# Side-chain replacements in a nanobody directed at a bacterial HPr protein

Target, a bacterial HPr family phosphocarrier protein: MKEIKHIIKDPQGIHARPAGVLVKKAGEFSSKITITNKGKQADAKRILAVMSLGAKSGEELDFLIEGEDEQVAFEAISEFLKENL

Starting binder, a nanobody (VHH): QVQLVESGGGLVQAGGSLRLSCAASGFTSSIHYMNWFRRAPGKEREFVAAIRWSDGKTFYTDSVQGRFTISRDHAKNTVSLQMNSLRPEDTAVYYCAANARLGGGAEIYWGQGTRVTVSA

The two are predicted to dock like this:
Amino acid sequence: MKEIKHIIKDPQGIHARPAGVLVKKAGEFSSKITITNKGKQADAKRILAVMSLGAKSGEELDFLIEGEDEQVAFEAISEFLKENL
Amino acid sequence: QVQLVESGGGLVQAGGSLRLSCAASGFTSSIHYMNWFRRAPGKEREFVAAIRWSDGKTFYTDSVQGRFTISRDHAKNTVSLQMNSLRPEDTAVYYCAANARLGGGAEIYWGQGTRVTVSA
């Protein structure tokens, strides 16, 4: 099991463009990838769930990654967050 | 039908080198990542290295950083692991694995493993 905590730097929060990229990248892995923001949870592989978080700039995202490919999923999601949110 | 076939395992003295190879077939254009994992006797399988298939970006576990190099031949669907400065603690069965989407969600697919023994 791997965990990432990330503070959103994008002034628009998780808007449609970074949400779409995240969902596509999360979908490359068999691991379960769950986002928590202010007590709400979303499957990182489902665009509507991610958008429904309503996550804003300055808020914390907590990613939980669990599965056989969790290590490479962790590296890829960490890279995405650093570069895009 | 997909298949991953490892080769190149063997016995080597500490400080030596080995090159592992893994041939992937049946995946067509669906591979996202190729990986090496290893399982030492009595231990759980652990991640060693991965390469992103689209652009060749590499990832390594800390204990092999600087000693092992993962590489790909994109045209042949082959991944290799060059293992230098081998230590007895690198002794394990090494598994090739692929993150791929074949018709549903992404899954991880496993090879049969190739044994590497590093003697003191």
């Amino acid at each position: 099991m791997k965990e990432i905590k990330h503070i959103i730097k994008d002034p628009q929060g998780i808007h449609a463009r970074p949400a779409g990229v995240l969902v596509k990248k999360a979908g490359e892995f068999s691991s379960k990838i769950t986002i928590t923001n202010k007590g709400k949870q979303a499957d990182a592989k489902r665009i509507l769930a991610v958008m429904s978080l309503g996550a804003k700039s300055g808020e914390e995202l907590d990613f939980l990654i669990e599965g056989e490919d969790e290590q490479v999923a962790f590296e890829a999601i960490s890279e995405f967050l650093k570069e895009n949110l | 039908q997909v298949q991953l076939v490892e080769s190149g395992g063997g016995l080597v003295q500490a400080g030596g080198s080995l090159r592992l190879s893994c041939a992937a077939s049946g995946f067509t254009s669906s591979i996202h990542y190729m990986n090496w994992f290893r399982r030492a006797p009595g231990k759980e399988r652990e991640f060693v290295a991965a390469i992103r298939w689209s652009d060749g970006k590499t990832f390594y576990t800390d204990s092999v950083q600087g000693r092992f190099t993962i590489s790909r031949d994109h045209a042949k669907n082959t991944v290799s692991l060059q293992m230098n400065s081998l230590r007895p603690e690198d002794t394990a069965v090494y598994y090739c694995a692929a993150n791929a989407r074949l018709g549903g969600g992404a899954e991880i697919y496993w090879g049969q493993g190739t044994r590497v023994t590093v003697s003191a």

The site on the target comprises Gly27, Glu28, Gln71, Val72, Glu75, Ala76 and Glu79 in helices, together with Phe29, Ser30, Glu68 and Asp69 in loops. It is strongly acidic, with Phe29 and Val72 offering nonpolar surface. Residues are numbered sequentially along each chain, so binder positions do not follow a standard antibody scheme.

All structures and effects on binding described here are computed, and none is measured. Each round makes one replacement in the current lead, the best-ranked binder up to that point.

## Round 1: Glu107Gln

In the Glu107Gln variant, predicted recognition of the target is intact. Both side chains at this CDR3 position only graze target Ser30, which may explain why removing a negative charge brings no benefit. The salt bridge from binder Arg45 to target Glu68 disappears without an evident net cost. The starting design remains the current lead.

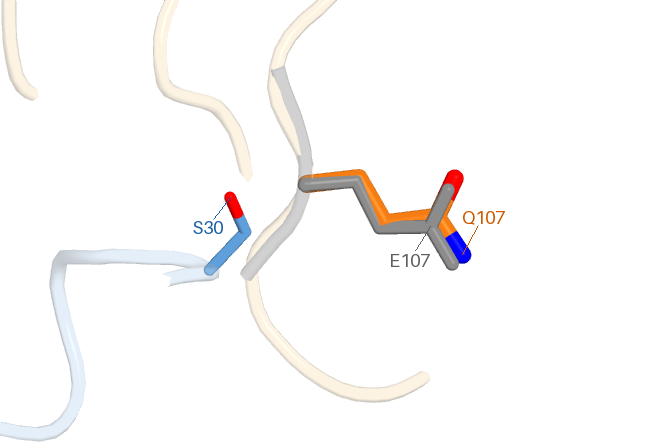
Glu107Gln beside target Ser30, with the old side chain in gray, the new one in orange and target residues in blue. The close-ups each come from a single predicted structure, whose polar contacts are dashed; some don't hold up in repeat predictions, and the text doesn't count them.

## Round 2: Asn35Met

Asn35Met, in CDR1, is predicted to render the binder more potent at binding the target. Asparagine scarcely reaches target Val72, whereas the longer methionine rests against it. Matching a flexible, nonpolar side chain to the valine probably outweighs the packing lost elsewhere, between binder Ala50 and target Val72 and between binder Lys57 and target Glu79. Met35 is carried forward.

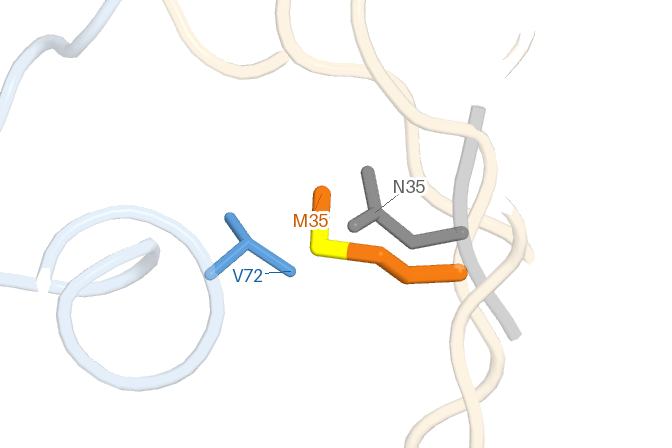
Asn35Met with target Val72.

## Round 3: Ile108Glu

With Ile108Glu, computed binding comes out far weaker than for the current lead. Ile108, in CDR3, lies against target Glu68 and Asp69. The variant cannot be placed reliably on the target, so its contacts are unknown, but repulsion between the new carboxylate and these acidic residues is a likely cause. The lead keeps Ile108.

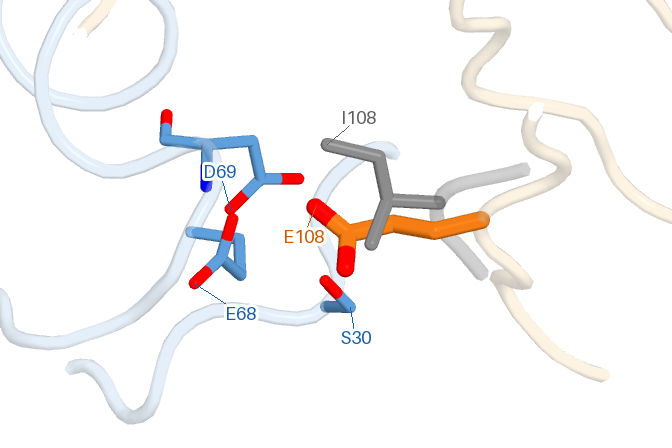
Ile108Glu with target Ser30, Glu68 and Asp69.

## Round 4: His32Tyr

Our model estimates that His32Tyr does not change binding. Histidine and tyrosine at this CDR1 position both lean on target Glu28, so the larger ring finds no new partner. Binder Met35 also loses its close contact with target Val72. The replacement is not retained.

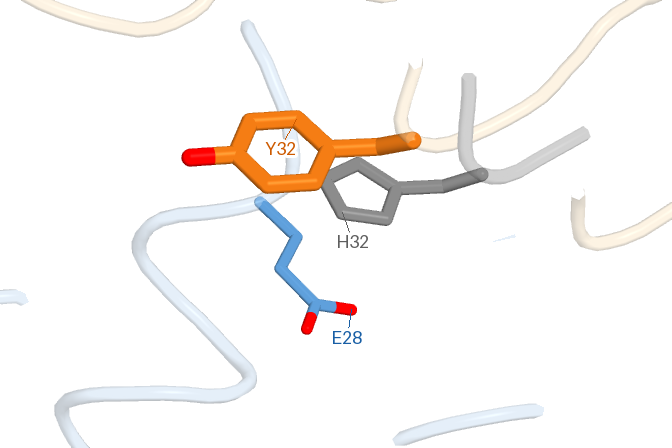
His32Tyr beside target Glu28.

## Round 5: His32Ile

In the His32Ile variant, modelled recognition of the target matches that of the current lead. Isoleucine takes over the contact with target Glu28, and binder Ala50 again meets target Val72. Since histidine, tyrosine and isoleucine perform alike, position 32 appears to supply contact surface without needing a ring or a polar group. His32 stays.

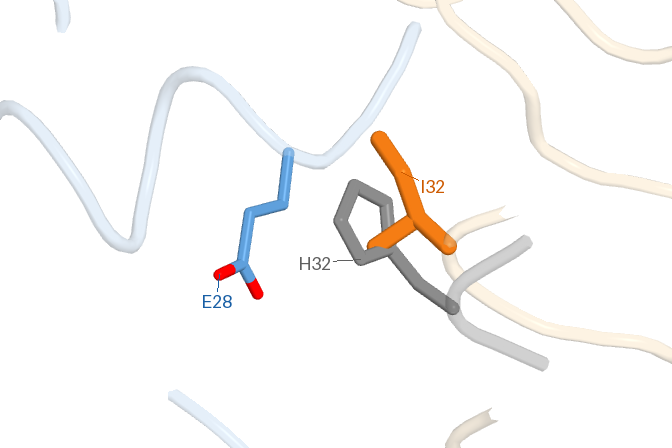
His32Ile beside target Glu28.

## Round 6: Ile108His

Ile108His is expected to make the nanobody a less potent binder. Histidine still sits against target Glu68 and Asp69, but binder Arg45 loses its salt bridge to Glu68. That loss is tolerated in round 1, so it is unlikely to be the whole explanation. The broad, polar ring may simply fit less well than an aliphatic side chain. The current lead is unchanged.

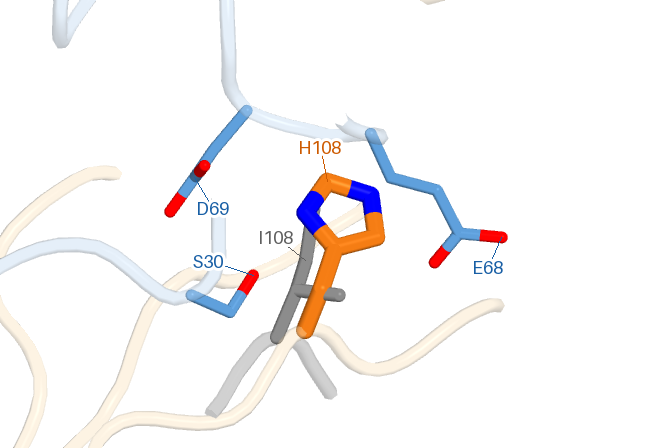
Ile108His with target Ser30, Glu68 and Asp69.

## Round 7: Phe59Leu

With Phe59Leu, predicted binding comes out stronger than for the current lead. Phenylalanine at this CDR2 position contacts target Glu75, while leucine contacts both Glu75 and Gln71, about one helical turn apart. A branched side chain plausibly settles between their aliphatic stems more easily than a flat ring does. Leu59 joins Met35 in the current lead.

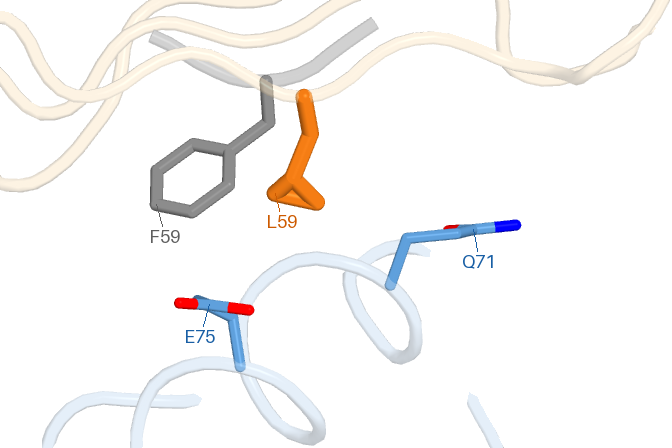
Phe59Leu with target Gln71 and Glu75.

## Round 8: Tyr33Lys

Our model estimates that Tyr33Lys greatly diminishes binding. Tyr33, in CDR1, covers target Phe29 and Val72. Lysine touches the same residues, and binder Phe47 gains a contact with target Val72, so the contacts alone do not explain the decline. The likely problem is that a slender, charged side chain replaces a broad ring on nonpolar surface, where shielding a charge from water is costly. Tyr33 is kept.

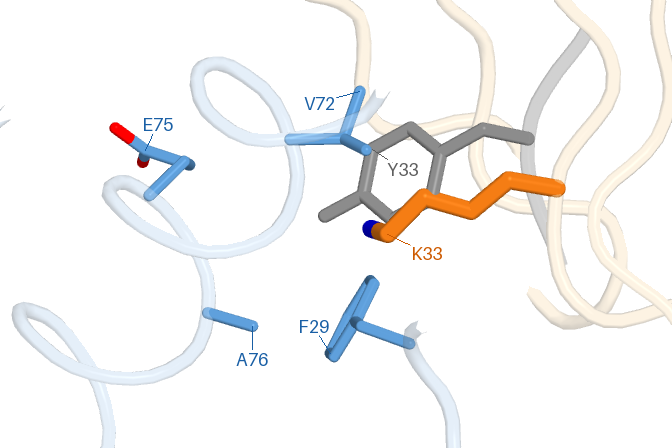
Tyr33Lys with target Phe29, Val72, Glu75 and Ala76.

## Round 9: Lys57Arg

In the Lys57Arg variant, computed recognition of the target is essentially unaltered. In the current lead, this CDR2 lysine lies along target Glu75 and forms a salt bridge with it. Arginine bridges to both Glu75 and Glu79 but gives up the packing. Either positive side chain seems to serve beside these glutamates, and Lys57 stays.

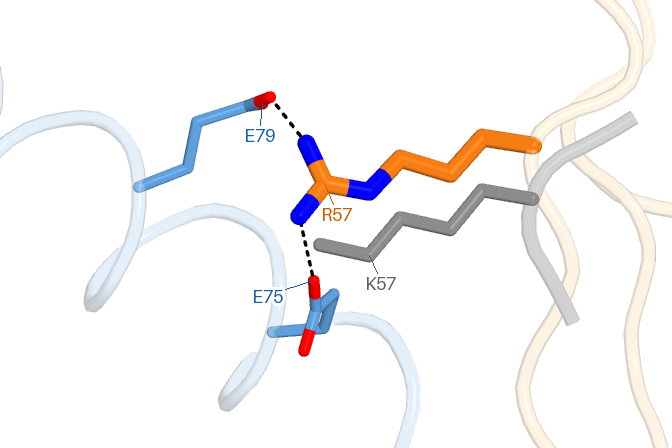
Lys57Arg with target Glu75 and Glu79.

## Round 10: Arg52Ile

Arg52Ile, in CDR2, is predicted to render the binder far less potent. Arginine forms a salt bridge with target Glu79, whereas isoleucine only brushes target Val72. Other contacts shift as well: binder Tyr33 touches and hydrogen-bonds to target Asp69, binder Ile108 reaches target Ser30, and binder Met35 loses its hold on Val72. The new contacts apparently cannot make up for removing a long, positive side chain from an acidic surface. Arg52 is retained.

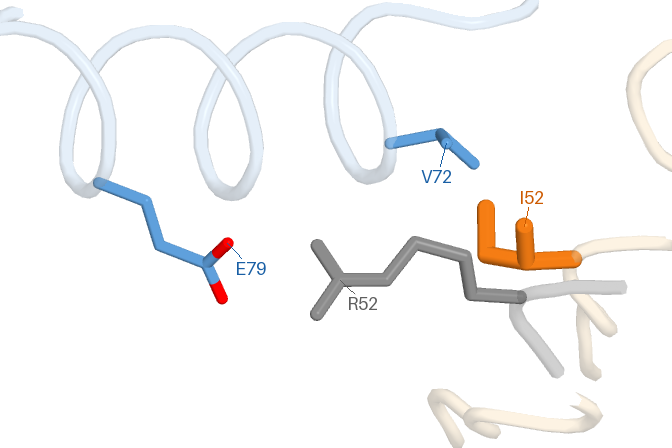
Arg52Ile with target Val72 and Glu79.

## Round 11: Ala50Met

With Ala50Met, modelled binding comes out weaker than for the current lead. The CDR2 alanine makes only marginal contact with target Val72, and methionine presses against it. Binder Phe47 also gains contact with that valine, while binder Tyr33 meets target Glu28 and hydrogen-bonds to it. These gains do not account for the result. One possibility is crowding, since binder Tyr33 and Met35 already lie against Val72. The lead keeps Ala50.

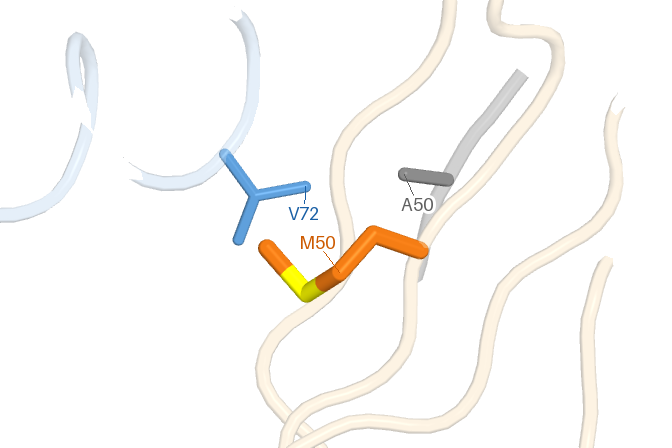
Ala50Met beside target Val72.

## Round 12: Tyr33Phe

Our model estimates that Tyr33Phe leaves binding about the same. Phenylalanine preserves the contacts with target Phe29 and Val72. Set beside the lysine variant, this suggests that the aromatic ring is the useful part of Tyr33 and that its hydroxyl is dispensable. The replacement is not carried forward.

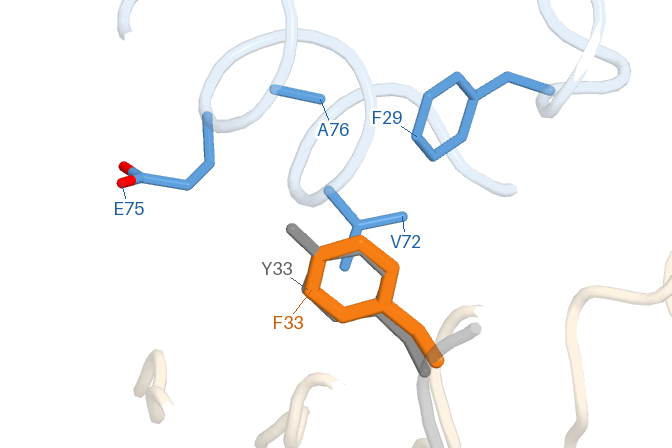
Tyr33Phe with target Phe29, Val72, Glu75 and Ala76.

## Round 13: Asn99Leu

In the Asn99Leu variant, predicted recognition of the target is poorer. Asn99, in CDR3, donates a hydrogen bond to target Asp69, which the similarly sized leucine side chain cannot do. The binder adopts a different pose, with Leu99 against target Ala76. The amide may therefore help to set the orientation of the nanobody, and Asn99 stays.

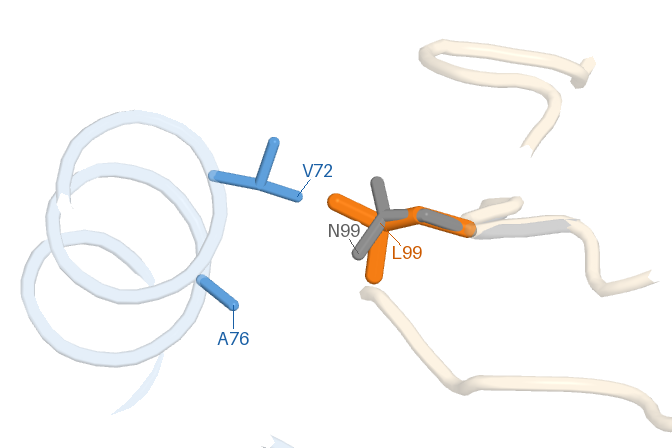
Asn99Leu with target Val72 and Ala76, the old binder being superimposed on the new pose.

## Round 14: Ile108Val

Ile108Val is computed to render the binder more potent at binding the target. Valine, one carbon smaller, maintains the contacts with target Glu68 and Asp69. New hydrogen bonds appear from binder Asn99 to the backbone of target Glu28 and from binder Trp110 to target Glu68. The smaller side chain may let its neighbors approach the target more closely. Val108 is carried forward with Met35 and Leu59.

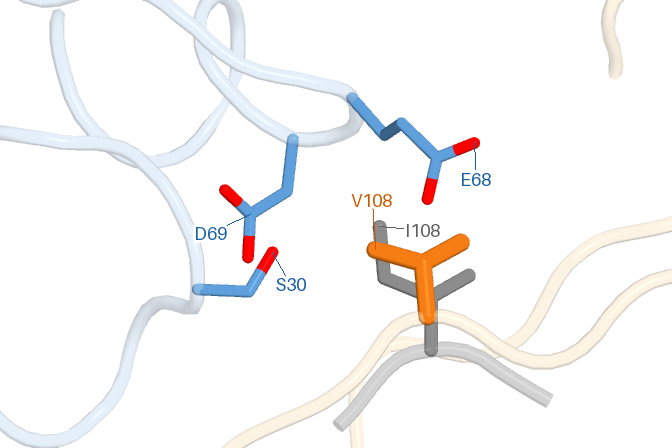
Ile108Val with target Ser30, Glu68 and Asp69.

## Round 15: Val108Leu

With Val108Leu, predicted binding comes out weaker than for the current lead. Leucine also touches target Glu68 and Asp69, but the hydrogen bond from binder Trp110 to Glu68 is lost. This supports the inference that nonpolar character is not enough at position 108 and that a compact shape matters too. Val108 is kept.

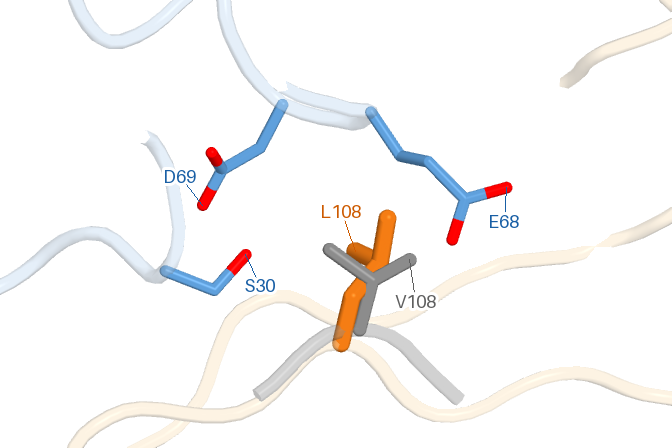
Val108Leu with target Ser30, Glu68 and Asp69.

## Round 16: Asp55Ser

Our model estimates that Asp55Ser has no appreciable effect on binding. Neither residue at this CDR2 position makes a lasting contact with the target. Binder Arg52 exchanges its salt bridge to target Glu79 for one to target Glu28 and comes near the positive charge of target Lys25. The arginine thus seems able to use either glutamate. The current lead is unchanged.

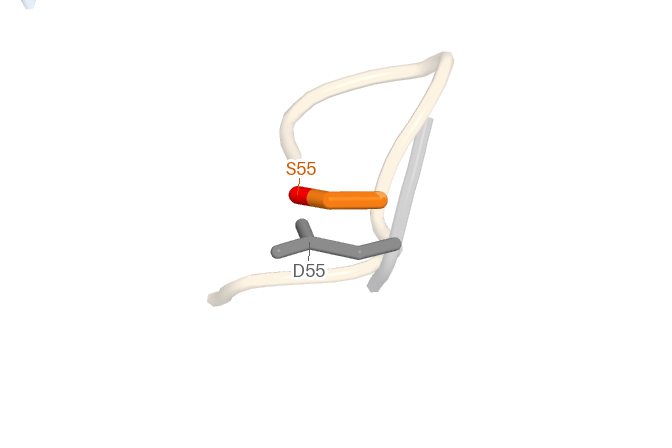
Asp55Ser, with no target residue near enough to be drawn.

## Round 17: Arg52Tyr

In the Arg52Tyr variant, modelled recognition of the target is much poorer. The salt bridge to target Glu79 gives way to contact between the tyrosine and target Val72. Binder Tyr33 again touches and hydrogen-bonds to target Asp69, while target Glu28 loses both its backbone hydrogen bond with binder Asn99 and its contact with binder Ala106. Because an aliphatic and an aromatic replacement both fare badly, bulk appears to be no substitute for the charge and reach of arginine. Arg52 remains.

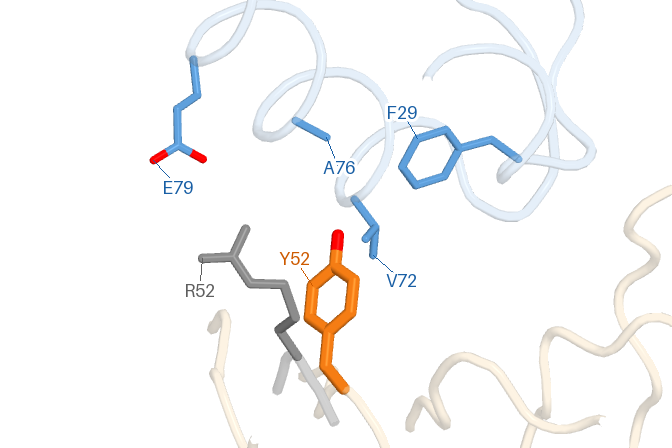
Arg52Tyr with target Phe29, Val72, Ala76 and Glu79.

## Round 18: Ala106Met

Ala106Met is predicted to leave the binder neither more nor less potent. The CDR3 alanine sits against target Glu28 and Phe29, and methionine extends this footprint to Ser30. Binder His32 also gains contact with target Phe29. These additions may be offset by the loss of the salt bridge from binder Arg52 to target Glu79 and of the hydrogen bond from binder Asn99 to the target Glu28 backbone. Ala106 stays.

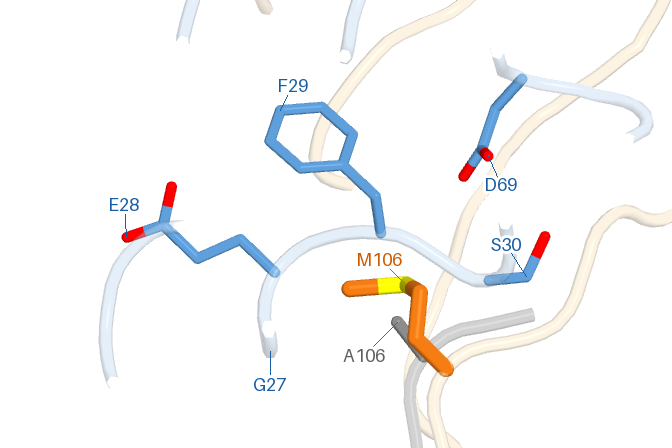
Ala106Met with target Gly27, Glu28, Phe29, Ser30 and Asp69.

## The design carrying Asn35Met, Phe59Leu and Ile108Val

Sequence of the best design overall: QVQLVESGGGLVQAGGSLRLSCAASGFTSSIHYMMWFRRAPGKEREFVAAIRWSDGKTLYTDSVQGRFTISRDHAKNTVSLQMNSLRPEDTAVYYCAANARLGGGAEVYWGQGTRVTVSA

With these three replacements, the design ranks far above the starting nanobody in predicted binding, and its interface is modelled with confidence.

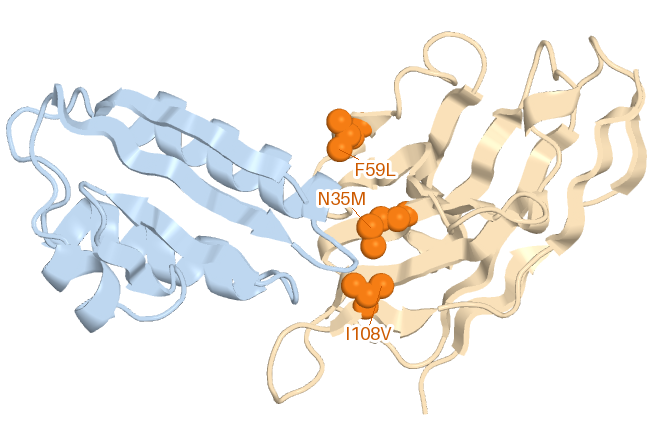
The whole final complex, with the target in pale blue, the binder in pale orange and the side chains of Met35, Leu59 and Val108 as orange spheres.

## What the target wants from a binder

On the nonpolar part of the site, the predictions favor an aromatic ring at binder position 33, either tyrosine or phenylalanine, over target Phe29 and Val72, and methionine at position 35 against Val72. Leucine is preferred to phenylalanine at position 59, where it spans target Gln71 and Glu75. Position 108 does best with compact valine against target Glu68 and Asp69.

For the acidic residues, the predictions favor positive charges and hydrogen-bond donors. Arginine is strongly preferred at binder position 52, although its particular pairing with target Glu79 can be lost without a net penalty. Lysine or arginine serves at position 57, and Asn99 supplies hydrogen bonds to target Asp69 and the Glu28 backbone. The modelled interface also includes binder residues whose importance is untested: framework Arg45 and Trp110 at target Glu68, framework Phe47 at target Gln71, and CDR3 Arg101 at the backbone of target Gly27.

Binder positions 32, 55, 106 and 107 tolerate the replacements tried but gain nothing from them. The predictions argue most strongly against glutamate at position 108, lysine at 33, and isoleucine or tyrosine at 52. They also disfavor histidine or leucine at 108, leucine at 99 and methionine at 50. Across the site, they reward a match in charge, polarity and size more consistently than they reward additional contact.